Editing a minibinder against a macro domain

The target is a macro domain-containing protein from Desulfurococcaceae.

Target sequence: MKLVKNGIFINLVLGDLTEFKGDAIANPANRFLFMGGGVAGAIKKRGGKEIEDEARKYAPIEIGQAIVTGAGKLRCKAVIHAPTVEVPGGSSNQSYVYKATLAALKLAKERGFKSIAFPLMGTGVGGLSLEESIEAMVKAFQEAGQGLELYIYVLNREAFERVIEKLRKSGWSEKF

Starting binder: MEDMSEEEKREEMMRLLERLIRLYEKAKAKYGDDEKLRKAFESMDRFMARVQKNFPPNSENFDIIYDFLDMFEYLLQ

In silico complex, binder last:
Amino acid sequence: MKLVKNGIFINLVLGDLTEFKGDAIANPANRFLFMGGGVAGAIKKRGGKEIEDEARKYAPIEIGQAIVTGAGKLRCKAVIHAPTVEVPGGSSNQSYVYKATLAALKLAKERGFKSIAFPLMGTGVGGLSLEESIEAMVKAFQEAGQGLELYIYVLNREAFERVIEKLRKSGWSEKF
Amino acid sequence: MEDMSEEEKREEMMRLLERLIRLYEKAKAKYGDDEKLRKAFESMDRFMARVQKNFPPNSENFDIIYDFLDMFEYLLQ
């Protein structure tokens, strides 16, 4: 499903982020770049421990920074790691999600990537509601998403329908 | 199918939690005064308090347990 607001397009996908075949996927990281649980754990499990080993060489990084690693056995070309929490098990907030999303978009452009896929940043261990995450993410998309193919991956049908409703209420329109 | 029963999930979570507690005690003994790790140890303390208050743990706790296990395994290697 494709949605648009103010000339920014997003592709909303019901599926597994680790199956994305475009250029980059975003990892909602912690500052220390340990990849134990949630989306980070799924990325490591599907792509291999080498992704974490490479990321760890840059640790620690700050909220608002991002780094790029290879994608191991993933089908995409790269993983962009952008912290949404300070520490493992830590809480997130909309400011952290906004800064992480913005950093990931800017780094994708700097590296010449044409596409990037995001999970719902900050919702797992970080504790944000789906709606809070989407609100922060699309704010960053509106500011820095121009020139990128943007994807949001959602694993289950119920969450997918909630994202659609939140986007519609936030002024996004379906593009047929 | 590959899915564990609810009882098998609870047993696995309890095994992971016991391992996590042991690794945390070792990490705290070695790095408990390290200011760079203070917030991470405080985060672990808050997690354990929530687990005790809301026992037994649920599926949301798997991801948090794996986060901390990964951190403490790296620190103790």

All structures and binding effects here come from computation, not experiment.

The first round tries Asp70Asn, which is computed to be strongly unfavorable. On the binder's third helix, Asp70 hydrogen-bonds to the target's Met35 backbone and forms a salt bridge with its Lys44. The variant has no reliable pose. Losing the charge may cost more than is gained by easing repulsion from the target's nearby Glu52.

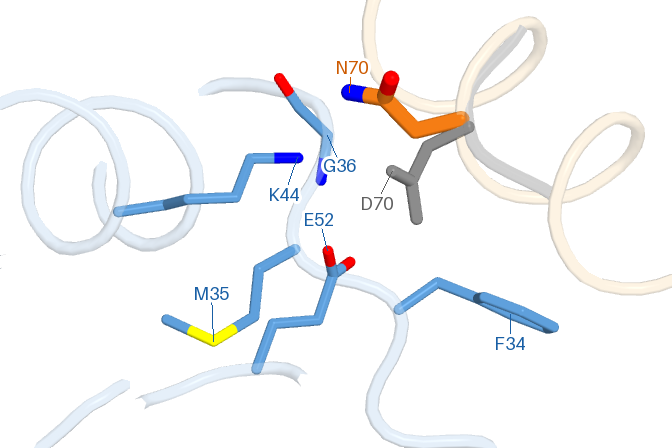
Asp70Asn, overlaid on the earlier pose near Met35, Lys44 and Glu52, with the old side chain gray, the new one orange and target residues blue. Each close-up shows one of several predicted models, with close polar atoms joined by dashes; the text goes by what most predictions agree on, which may be fewer bonds.

With Asp67Asn, on the same helix, the design is less likely to bind, by the model. Asp67 hydrogen-bonds to the target's backbone at Gly37 and Gly89, linking two loops. Asn67 bonds to Gly36 instead, and the binder's Ser43 and Asp70 lose backbone bonds too. A carboxylate probably suits these exposed glycine backbones better than an amide.

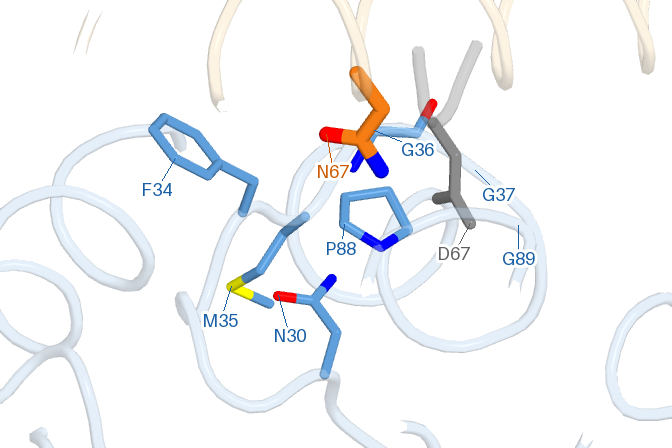
Asp67Asn among the target's Gly36, Gly37 and Gly89.

Next come Ser43His, Asp63Ser and Asp67Glu, together computed to be unfavorable. In the second helix, position 43 trades hydrogen bonds to the target's Pro88 and Gly89 for packing against Glu86. Ser63 and Glu67 both bond to the target's Gly36, leaving their former glycine partners, and the pose shifts. Glu67 keeps the charge, so reach may matter too, though its effect is not isolated.

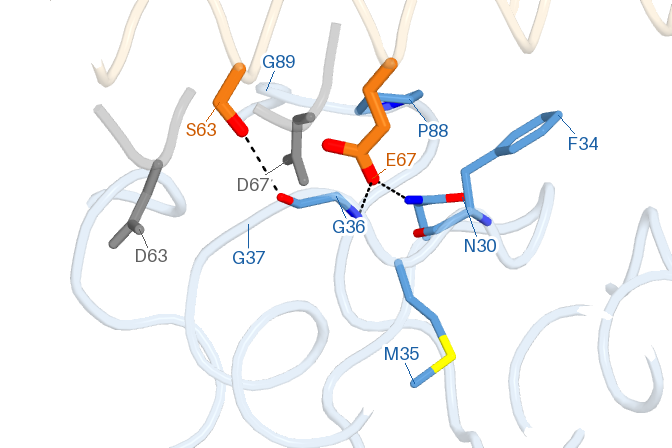
Asp67Glu and Asp63Ser near the target's Asn30, Gly36 and Gly37.

Ala40Ile, Ile64Val and Asp70Asn make binding less likely, by the model. Position 40 moves from the target's Val87 to Phe32, while Val64 still rests on Val125. Asn70 keeps the Met35 bond and hydrogen-bonds to Lys44 and Glu52, without a salt bridge. The contacts do not explain why this combination suffers less than Asp70Asn alone.

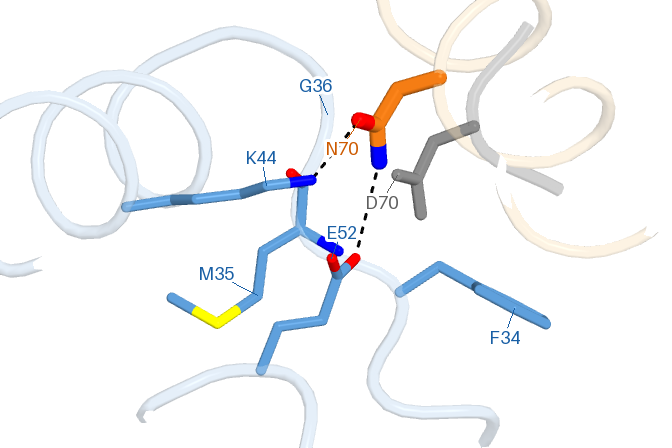
Asp70Asn beside the target's Met35, Lys44 and Glu52.

Ala40Phe on its own is computed to be unfavorable. The ring adds the target's Phe32 to the existing Val87 contact, but the binder shifts, and its Ser43, Asp63 and Asp67 each lose a backbone hydrogen bond. Extra bulk here seems to push the polar contacts out of register.

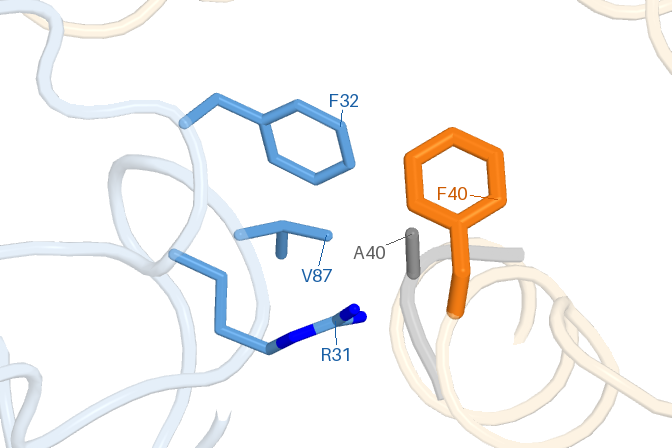
Ala40Phe near the target's Phe32 and Val87, with the old binder overlaid on the new pose.

The combination of Lys39Gln, Asp63Tyr and Tyr66Phe is much less likely to bind, by the model. No dependable pose emerges. Lys39 had a salt bridge with the target's Glu86, Asp63 bonded to the Gly38 backbone, and Tyr66 only grazed Gly36 and Gly37. Either lost polar contact could be responsible.

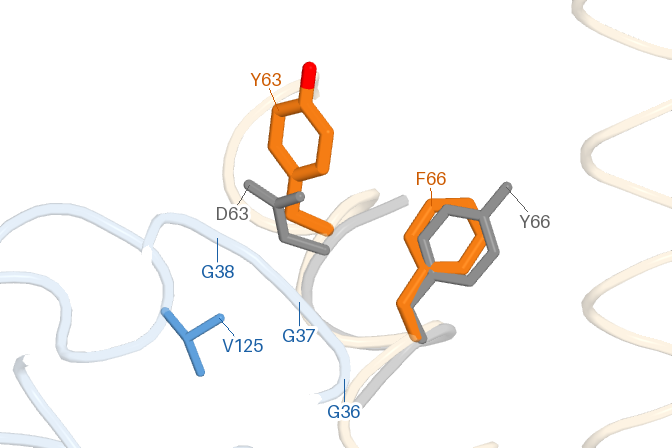
Asp63Tyr and Tyr66Phe, overlaid on the earlier pose by the target's Gly36, Gly37 and Gly38.

Pairing Ser43Asp with Tyr74Met is computed to be unfavorable. Asp43 lies against the target's Val87 and Gly90 without serine's backbone bonds. Tyr74 lay against the target's Phe34, Glu52 and Arg56 and hydrogen-bonded to Asp53, whereas Met74 reaches only Phe32. The pose shifts, and the binder's Asp63 and Asp67 lose their glycine bonds.

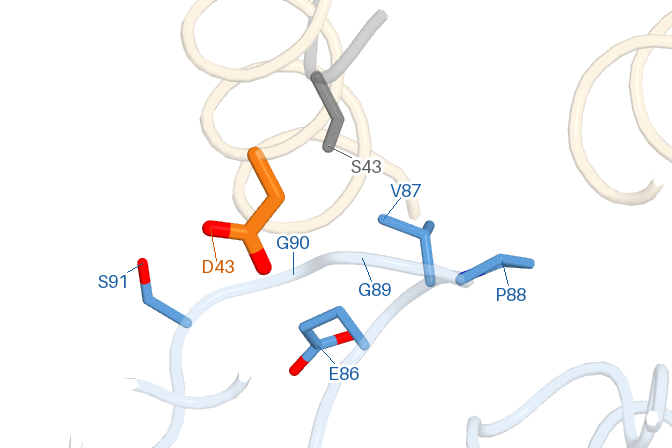
Ser43Asp along the target's Val87, Pro88, Gly89 and Gly90.

Lys36Met makes the design more likely to bind, by the model, and it becomes the best design so far. In the second helix, Lys36 only brushed the target's Phe32. Met36 settles against Pro60, and the binder's neighboring Leu37 now meets Phe32. A flexible nonpolar chain plausibly extends the packing without disturbing the polar contacts.

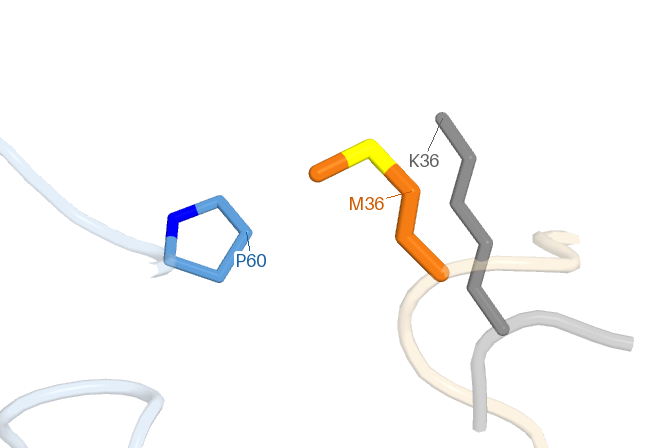
Lys36Met beside the target's Pro60.

Arg46Glu, tried on that design, is computed to be neutral and is not kept. Neither side chain has a lasting target contact at this second-helix position, which may be why reversing the charge matters so little.

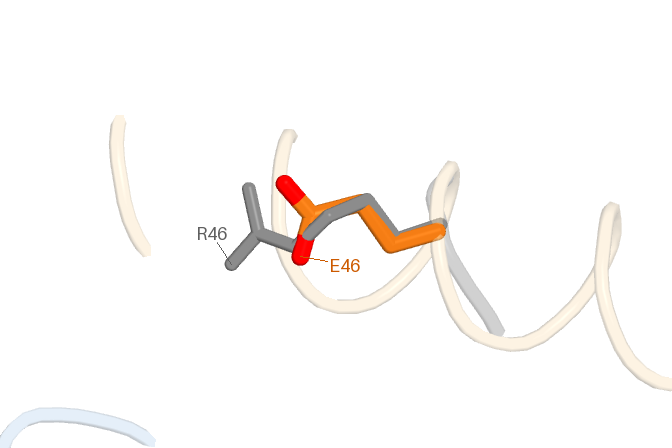
Arg46Glu, with no target residue close enough to draw.

Ala40Gly with Ser43Trp is computed to be strongly unfavorable, and the pose becomes uncertain. In the best design so far, Ala40 lightly touches the target's Phe32, Val87 and Pro88, while Ser43 bonds to the Pro88 backbone. Tryptophan may not fit against that loop, and glycine may loosen the helix.

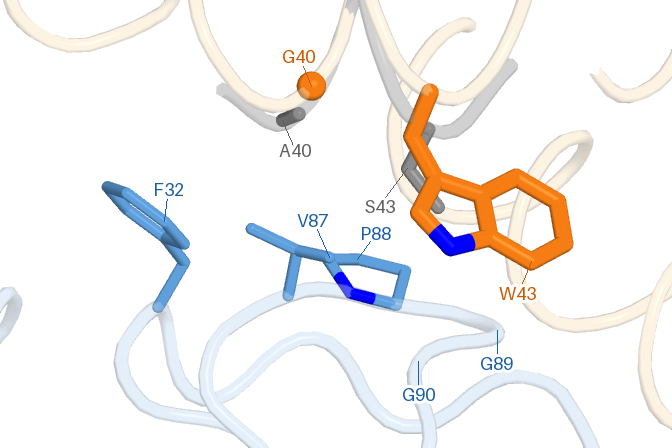
Ser43Trp and Ala40Gly near the target's Phe32, Val87 and Pro88.

Met36Arg, Ala40Arg and Asp63Tyr leave the design far less likely to bind, by the model. There is no trustworthy pose to inspect. Charged chains replace Met36 and Ala40 beside the target's nonpolar Pro60 and Phe32, and the carboxylate that bonded to Gly38 is gone. Any of these could contribute.

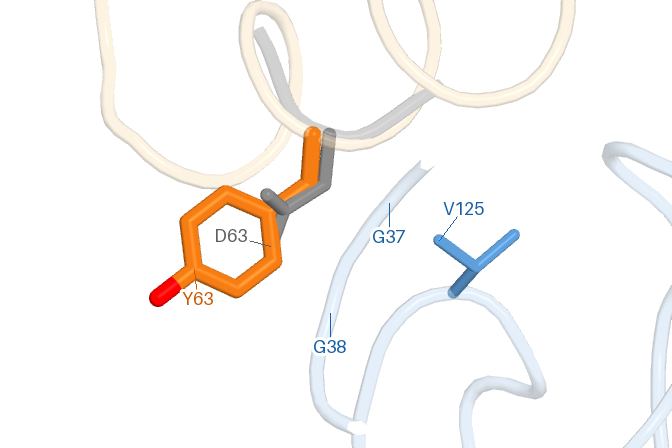
Asp63Tyr, overlaid on the earlier pose near the target's Gly37, Gly38 and Val125.

The next round combines Ala40Phe, Asp63Leu and Met71Tyr, and is computed to be very unfavorable. Again the binder cannot be placed reliably. Ala40Phe was already costly alone, a leucine side chain cannot hydrogen-bond to the target's Gly38, and tyrosine may be too rigid where Met71 fitted against the target's Phe34 and Pro88.

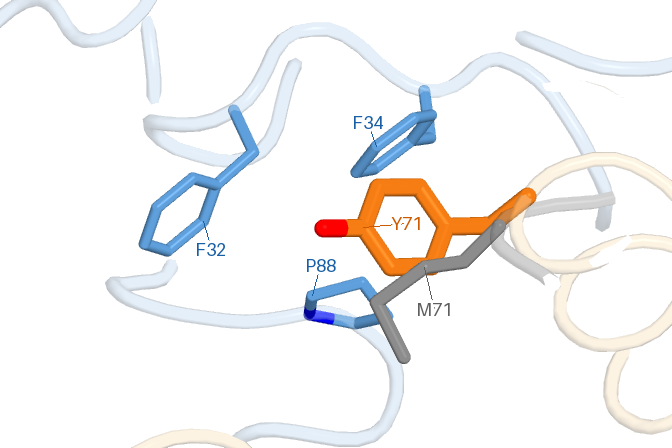
Met71Tyr, overlaid on the earlier pose among the target's Phe32, Phe34 and Pro88.

After Asp70Tyr, Met71Leu and Leu75Ile, binding is much less likely, by the model. The pose is unresolved. These third-helix edits remove the salt bridge to the target's Lys44 and reshape the side chains at 71 and 75 that covered its Phe34, so their effects cannot be separated.

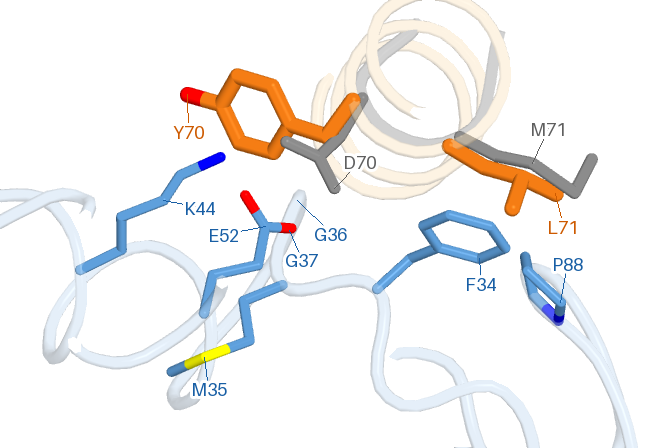
Asp70Tyr and Met71Leu, overlaid on the earlier pose near the target's Phe34, Lys44 and Pro88.

Met36Glu, Met44His and Gln77Arg are computed to be favorable, and all are carried forward. Glu36 only skims the target's Pro60 and Phe32, so methionine's packing is evidently not essential, and position 44 makes no stable contact before or after. At the binder's C-terminus, Gln77 grazed the target's Lys49, whereas Arg77 forms a salt bridge with Asp53 despite that lysine's like charge. The bridge is a plausible source of the gain, but is not tested alone.

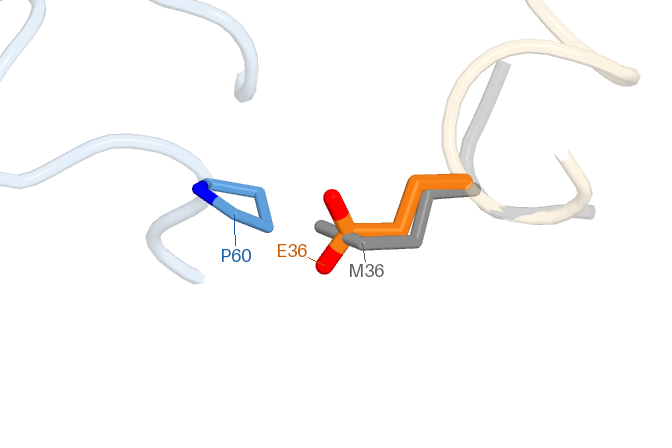
Met36Glu beside the target's Pro60.

Glu36Asp with Asp70Tyr is less likely to bind than the best design so far, by the model. The shorter Asp36 no longer reaches the target's Pro60, and the binder's Leu37 leaves Phe32. Tyr70 rests on the target's Gly36 without the Met35 bond or Lys44 salt bridge, again suggesting a need for aspartate.

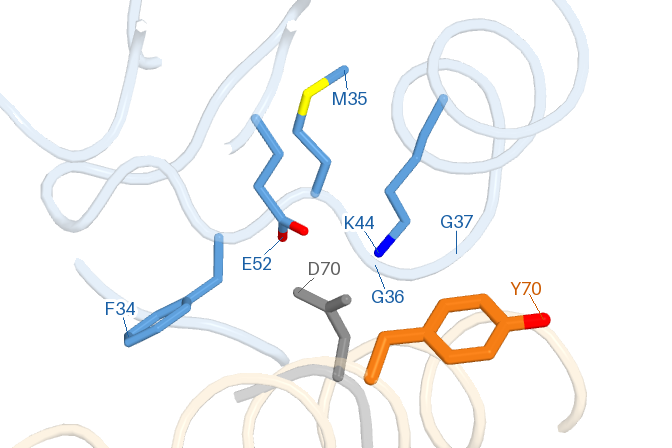
Asp70Tyr near the target's Met35, Gly36 and Lys44.

Met13Leu and Glu60Val are computed to be favorable, and both are kept. Position 13 is in the binder's first helix and position 60 in a loop, and neither consistently touches the target before or after. The contacts do not explain the gain, which might come from the binder's own fold.

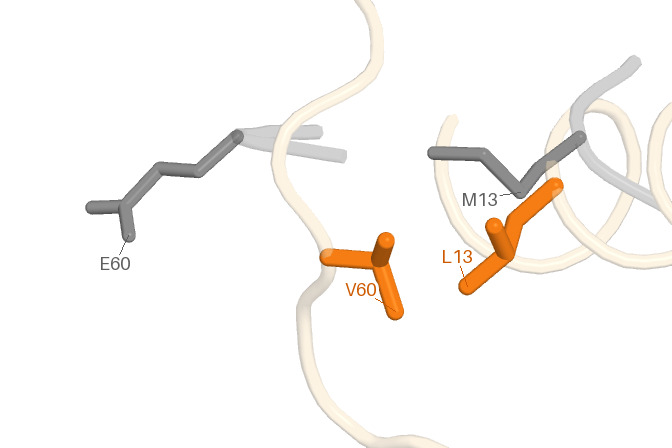
Met13Leu and Glu60Val, with no target residue close enough to draw.

With Ala40Met and Arg77Glu, the design is less likely to bind, by the model. Met40 spreads from the target's Phe32 onto Phe34, Val87 and Pro88, but the binder's Leu37 loses Phe32 and its Lys39 comes near the target's like-charged Arg31. Glu77 pairs with the target's Lys49 instead of Asp53. Broader packing and a replacement salt bridge thus bring no net benefit.

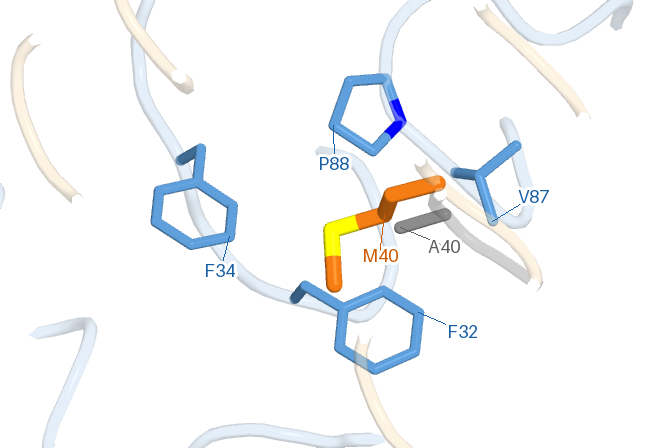
Ala40Met among the target's Phe32, Phe34, Val87 and Pro88.

Asp63Phe, Asp67Leu and Asp70His together are computed to be highly unfavorable. Phe63 lies against the target's Gly37 and Val125, Leu67 against Gly36, and His70 hydrogen-bonds to Lys44 and Glu52. The aspartates' backbone bonds and salt bridge all disappear, and the binder's Ser43 and Phe68 lose their hold on the target's Pro88. Packing appears a poor substitute for carboxylates along these loops.

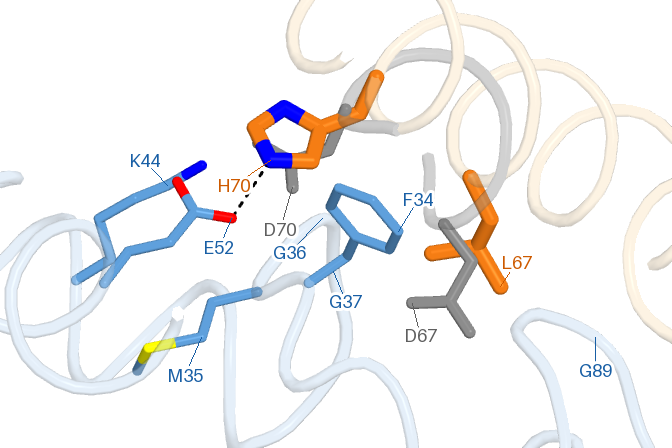
Asp70His and Asp67Leu near the target's Gly36, Lys44 and Glu52.

The overall best design carries Met13Leu, Lys36Glu, Met44His, Glu60Val and Gln77Arg. By the model, it is far more likely to bind than the starting design, and its interface is predicted with confidence.

Final binder: MEDMSEEEKREELMRLLERLIRLYEKAKAKYGDDEELRKAFESHDRFMARVQKNFPPNSVNFDIIYDFLDMFEYLLR

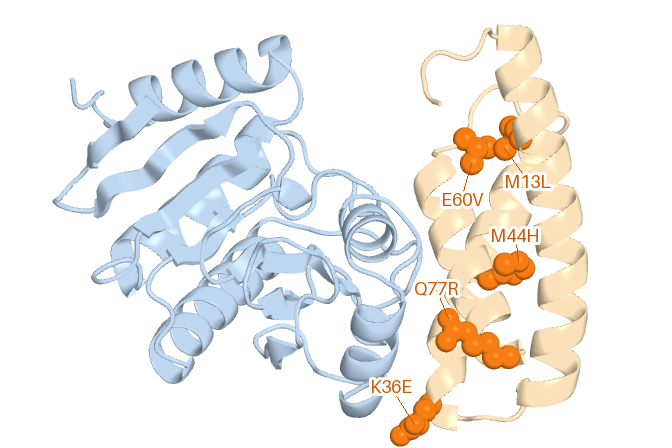
The final complex, with the target pale blue, the binder pale orange and side chains that differ from the start as orange spheres.

For this target, the predictions favor aspartates at binder positions 63, 67 and 70, facing the target's backbone at Met35, Gly37, Gly38 and Gly89, and its Lys44. Every variant replacing one fares worse, though only 67 and 70 are tested singly. Around them, the favored design keeps nonpolar Ile64 on the target's Val125, Phe68 and Met71 on Pro88, and Met71, Tyr74 and Leu75 on Phe34. Binder positions 40 and 43 seem to need small side chains, alanine for fit and serine for its bond to the target's Pro88 backbone. At the edges, the predictions favor methionine or glutamate at 36 toward the target's Pro60, Leu37 against Phe32 and, more tentatively, arginine at 77 toward Asp53. They argue against adding bulk at 40 or 43, and against trading the aspartates' backbone hydrogen bonds for more packing.